Side-chain recognition in a minibinder for pyrimidine/purine nucleoside phosphorylase

The target was pyrimidine/purine nucleoside phosphorylase from Pseudomonadota.

Target sequence: MTEKALIEGVSVAKEANVYFGGKCVSHGITLADGSRKSVGVIMPATLTFTTGAPEVMEIVAGACSVRMGGEAEWRNFEAGQTFNVAGSSSFDIQVVGSPMHYVCHFG

Starting binder sequence: SEITLRQYVELMAYSDLTSYEFEAAIERVEPRYREAAREMKAQADSLAHSQGGKPDKKSPEFKRLMRSLRERADRLQ

Co-folded model of the target and the binder:
């Protein structure tokens, strides 16, 4: 999943999505095949996200800890790793110190 | 001028304000309820993420969230 520094040939939504008082900022992108992703940054914070469709979170730079909804265990992730979140679920994500950069793959 | 927590929820439900404008509007909420408003905005942001970045205000998920937030606002009064 995590392979290149660049995603090429995409349309980028000019208006950013600004969540959690600015702690998470992303841009939606649309690939040539019509699929959608978001590219974003999470500043140091602990945040809770919910899912509609399943998601794959690809960590591009920095690190985070993640706890899936309903679970007690936190797991650590760093650049080059991914984690999957089931649809209609939630996860807590914690970023400490430095911003974490990600790509979110929907579906 | 100050707004009530319930009025803040109604802004979420019906207005066309941007996420930034909703964030700024928290400062207009009565001080004792601003933390609750932040929590409610965070819930809305989490849903917006799941819907591709912008909330789908026609979705059952959004309508259920607004109902839940209204109930919480009414309990805190």
């Amino acid at each position: 999943m995590t392979e290149k520094a660049l995603i090429e040939g995409v349309s980028v939504a000019k208006e950013a999505n600004v969540y959690f008082g600015g702690k998470c900022v992303s841009h939606g992108i649309t690939l040539a095949d019509g699929s959608r992703k978001s590219v974003g940054v999470i500043m140091p914070a602990t945040l809770t996200f919910t899912t509609g469709a399943p998601e794959v979170m690809e960590i591009v730079a920095g690190a985070c800890s993640v706890r899936m909804g309903g679970e007690a265990e936190w797991r650590n992730f760093e650049a080059g790793q991914t984690f999957n979140v089931a649809g209609s679920s939630s996860f807590d994500i914690q970023v400490v110190g430095s911003p974490m950069h990600y790509v979110c793959h929907f579906g | 001028s100050e707004i009530t927590l319930r009025q803040y929820v109604e802004l979420m439900a019906y207005s066309d304000l941007t996420s930034y404008e909703f964030e700024a509007a928290i400062e207009r909420v009565e001080p004792r309820y601003r933390e609750a408003a932040r929590e409610m905005k965070a819930q809305a942001d989490s849903l917006a993420h799941s819907q591709g970045g912008k909330p789908d205000k026609k979705s059952p998920e959004f309508k259920r969230l607004m109902r839940s937030l209204r109930e919480r606002a009414d309990r805190l009064q």

Every structure and binding outcome described here was predicted by computation, not measured.

1. The first mutant carried L47N, in the binder's third helix, where leucine had grazed target T50. Predicted binding was diminished, and the starting design remained the incumbent. The mutant could not be placed reliably on the target. Asparagine's low helix propensity may have contributed.

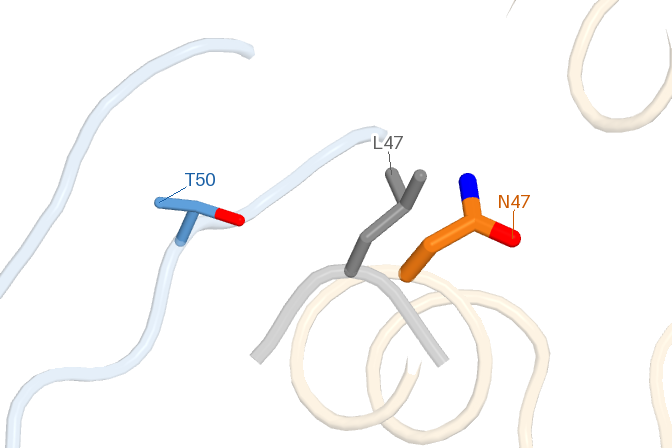
L47N beside target T50, with the old side chain gray, the new one orange and target residues blue, as in all close-ups. Dashes in these pictures mark polar contacts in a single prediction; some don't hold up in repeat predictions, and the text doesn't count them.

2. E23N replaced a second-helix glutamate that had rested against target G21. The modelled interaction lost strength against the incumbent. The mutant's binding position was uncertain, but a shorter side chain may have struggled to reach that target loop.

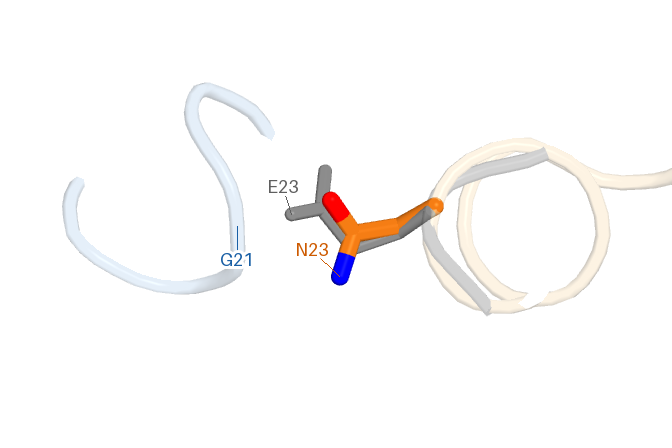
E23N with target G21.

3. S46A changed a third-helix serine that had packed against target F49 and hydrogen-bonded to the backbone and side chain of target T50. The binder was predicted to stick more tightly, and this mutant became the incumbent. Alanine kept the packing and bonded to T50 through its backbone. The hydroxyl thus seemed dispensable, and alanine may have steadied the helix.

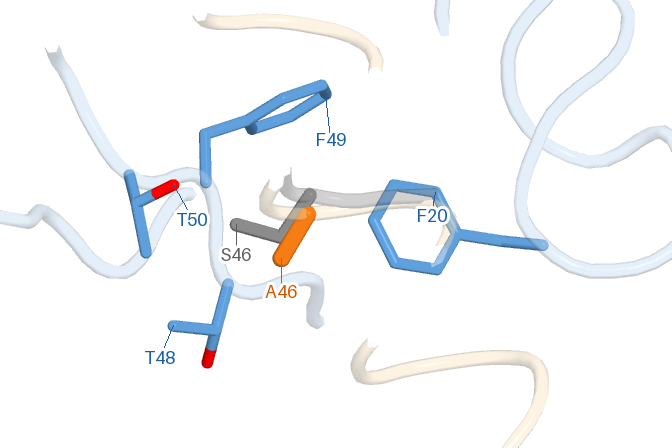
S46A among target F20, T48, F49 and T50.

4. The next edit was A48L, at a third-helix alanine that had only brushed target Y19. Predicted binding was greatly enhanced, and the edit was carried forward. Leucine's own contact remained marginal. Elsewhere, binder T18 gained packing and a hydrogen bond with target E15, and binder S19 packed against target Y19, while binder H49 lost its contacts with target E55 and F106. The benefit may have come from a reseating of the binder.

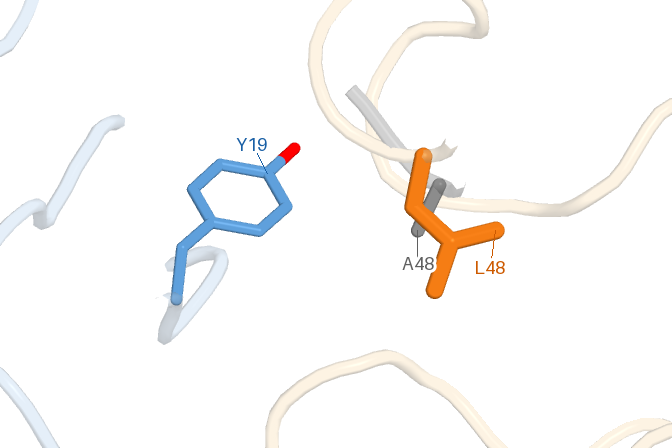
A48L beside target Y19.

5. H49R replaced a third-helix histidine that had nestled among target Y19, F49, Y102 and C104 and hydrogen-bonded to Y102. The computed interaction was far weaker than the incumbent's. No dependable arrangement of the complex emerged. This largely aromatic pocket probably suited a compact ring better than a long, charged chain.

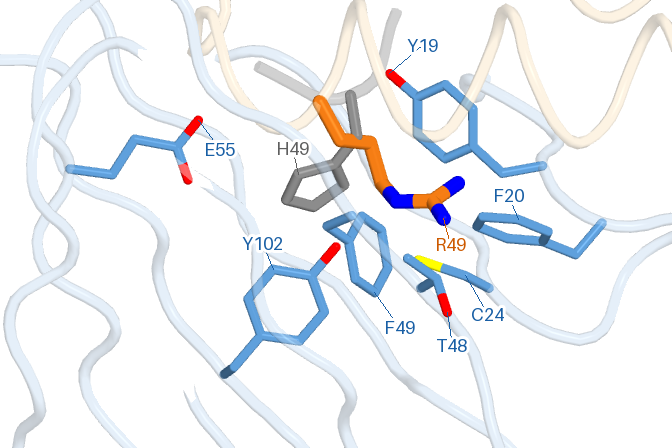
H49R laid onto the earlier design's pose, with target Y19, F49, E55 and Y102 among the residues drawn.

6. E23D shortened the binder glutamate, which now lay against target V18. The mutant was expected to hold less tightly. Aspartate only skimmed target G21, and the contacts gained by binder T18 and S19 with A48L disappeared. Since both asparagine and aspartate fell short, reach appeared to matter, and charge alone was insufficient.

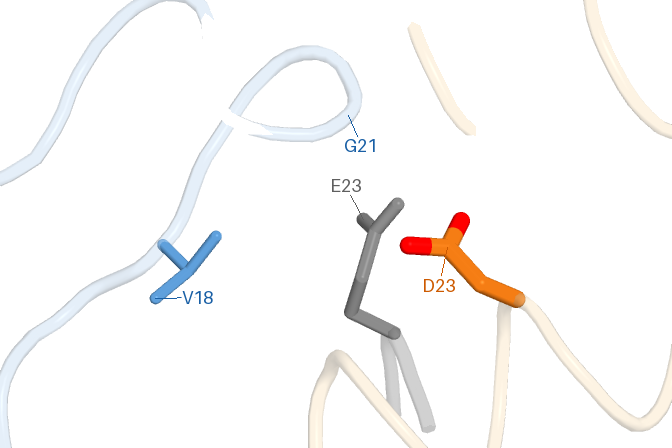
E23D with target V18 and G21.

7. S50D altered a third-helix serine that had hydrogen-bonded to the backbone of target T50 and packed against target T51. Binding was diminished in the prediction. Aspartate made only glancing contact with target F106, and binder S19, A46 and H49 lost packing against target Y19, F49 and Y102, respectively. The carboxylate seemed a poor substitute for a small hydroxyl able to donate a hydrogen bond.

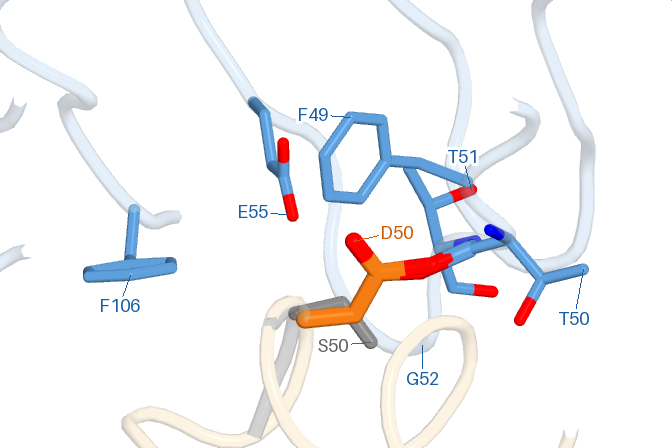
S50D near target T50, T51, E55 and F106.

8. D45Y exchanged a third-helix aspartate that had packed against target Y19 and F20 and hydrogen-bonded to the F20 backbone. The predicted interaction lost much of its strength, and the mutant's placement was unresolved. Tyrosine probably could not reproduce the short backbone bond and may have crowded the neighboring rings.

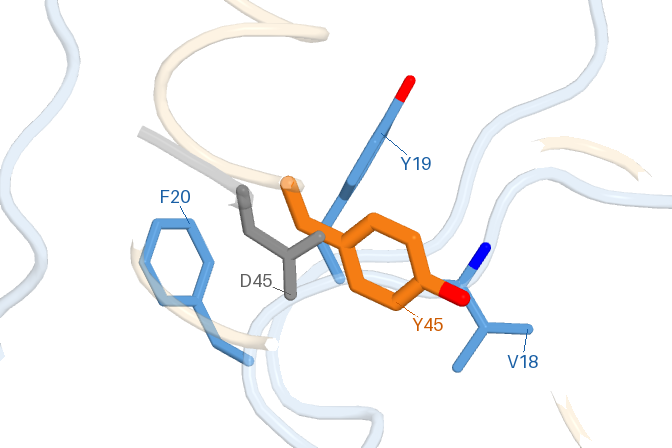
D45Y laid onto the earlier design's pose, beside target V18, Y19 and F20.

9. L47Y put an aromatic ring in place of the binder leucine at the fringe of target T50. The mutant was predicted to stick more tightly and became the incumbent. Tyrosine lightly touched target T50 and G52, while binder S19 lost its packing against target Y19. These sparse contacts did not readily explain the gain.

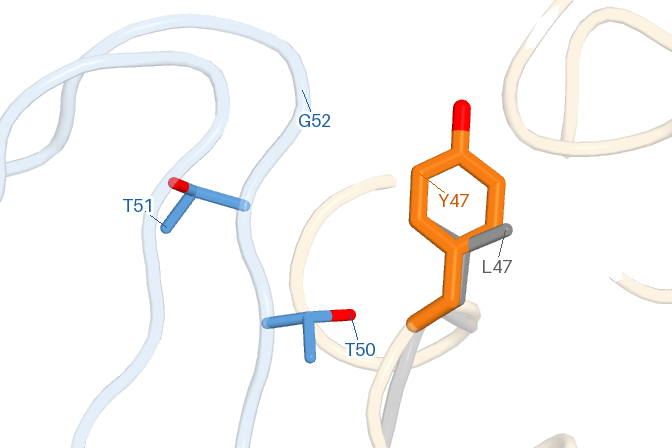
L47Y near target T50, T51 and G52.

10. E21D shortened a second-helix glutamate that had sat near the similarly charged target E15. Predicted binding was sharply diminished. Aspartate had no lasting target contact. Binder L48 gained packing against target Y19 and binder H49 bonded to target E55, but binder T18 lost its hold on target E15, binder S19 left target N17, and binder K54 approached the likewise positive target R36. This rearrangement may have outweighed any relief of repulsion.

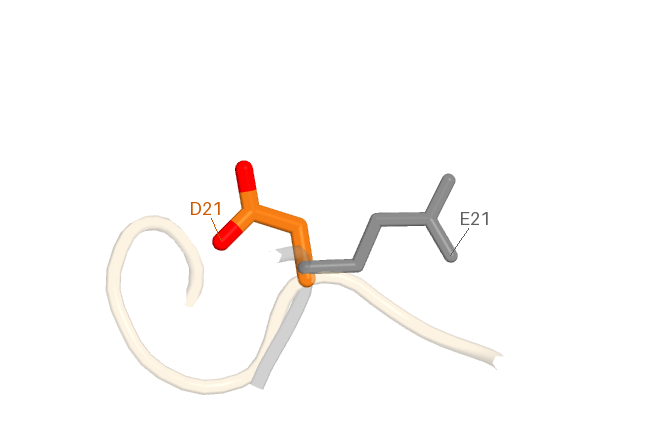
E21D with the old binder laid onto the new pose and no target residue close enough to be drawn.

11. S19A removed the hydroxyl of a second-helix serine that had packed against target N17 and hydrogen-bonded to the backbone of target V18. The modelled interaction weakened relative to the incumbent. Alanine merely brushed target A16, N17 and V18. Unlike at binder position 46, no backbone bond stood in for the hydroxyl, which probably explained the loss.

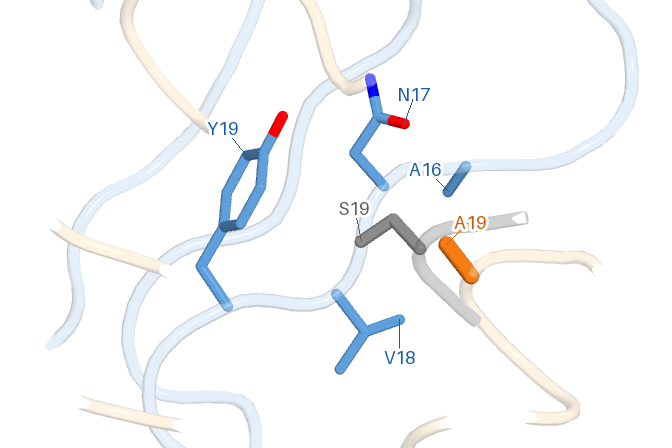
S19A alongside target A16, N17, V18 and Y19.

12. S50V placed a branched, nonpolar side chain where binder serine had bonded to target T50 and rested against T51. The binder was expected to stick far less tightly. Valine loosely touched target T50, T51, G52 and F106, and binder H49 lost its packing against target Y102. Diffuse contact apparently could not replace the hydrogen bond.

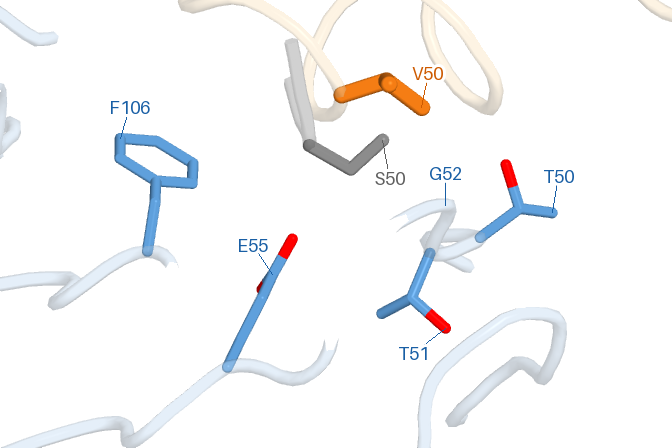
S50V among target T50, T51, G52, E55 and F106.

13. E61N changed a fourth-helix glutamate that had made no persistent contact with the target. Predicted binding was enhanced, and the mutant took over as incumbent. Asparagine just reached target G52, too little contact to explain the result. Removing a negative charge may have helped near an acidic target.

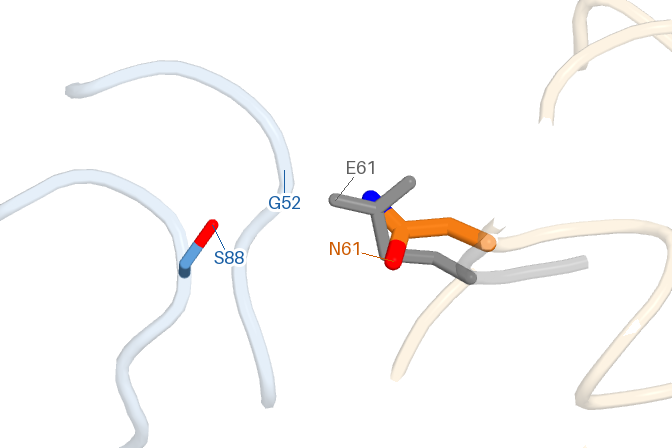
E61N with target G52 and S88.

14. Y47L restored the original binder leucine in place of the tyrosine that had skirted target T50 and G52. The computed interaction lost considerable strength against the incumbent. Leucine grazed only T50. The reversal supported a preference for tyrosine, although the small change in contacts left its size unexplained.

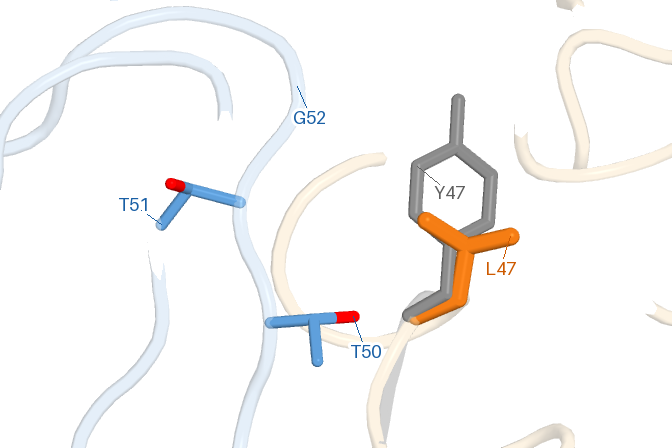
Y47L near target T50, T51 and G52.

15. S50Y substituted tyrosine for the binder serine that still bonded to the backbone of target T50. The mutant was predicted to hold far less tightly, and no trustworthy complex was obtained. Taken with the aspartate and valine mutants, this suggested a need for a small hydrogen-bond donor, which tyrosine's distant hydroxyl could not meet.

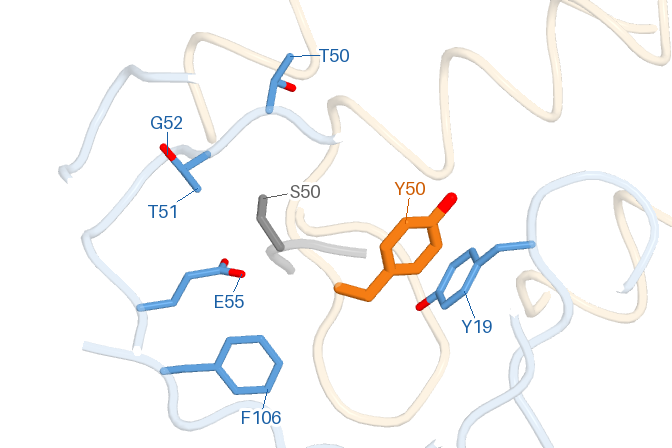
S50Y laid onto the earlier design's pose, with target T50, T51 and F106 among the residues drawn.

16. A42F enlarged a third-helix alanine that had packed against target F20. Predicted binding was diminished, and the incumbent stood. Phenylalanine still packed against F20 but gained no further partner, so its bulk may have imposed strain without compensation.

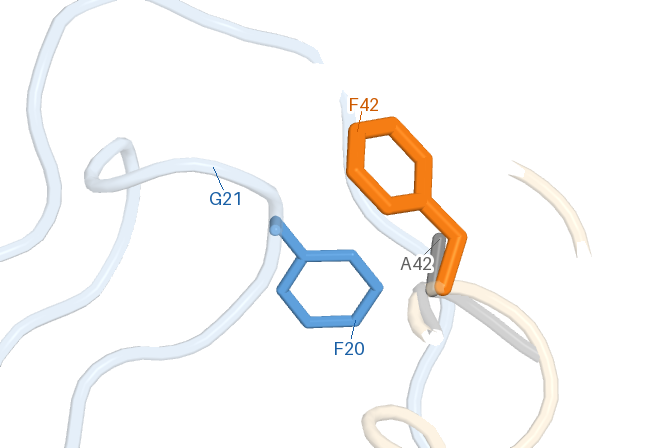
A42F beside target F20 and G21.

The best design carried S46A, L47Y, A48L and E61N. It was predicted to bind far better than the starting design, with a confidently modelled interface.

Final binder sequence: SEITLRQYVELMAYSDLTSYEFEAAIERVEPRYREAAREMKAQADAYLHSQGGKPDKKSPNFKRLMRSLRERADRLQ

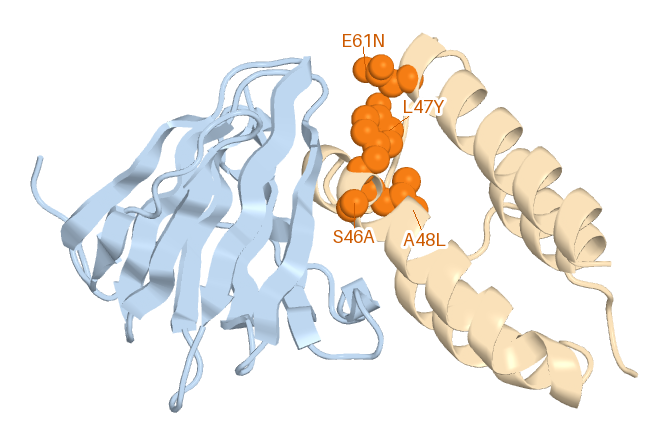
The whole final complex, with the target pale blue, the binder pale orange and side chains that differ from the start as orange spheres.

The predictions favored a binder that paired short polar side chains with the target's exposed backbone: binder S19 with target V18, binder D45 with target F20, and binder S50 with target T50. Binder H49 filled the pocket of target Y19, F49, Y102 and C104. Small alanines suited binder positions 42 and 46, against target F20 and T50, while binder E23 supplied the reach to target V18 and G21. Binder T18 and Y20 also engaged target E15, though neither was edited.

At the margins, the predictions favored binder Y47, L48 and N61, and retention of E21 despite its like-charged neighbor, for reasons that direct contacts did not settle. They argued against added bulk at binder positions 42, 45 and 50, arginine at 49, shorter side chains at 21 and 23, and loss of the serine hydroxyl at 19 or 50.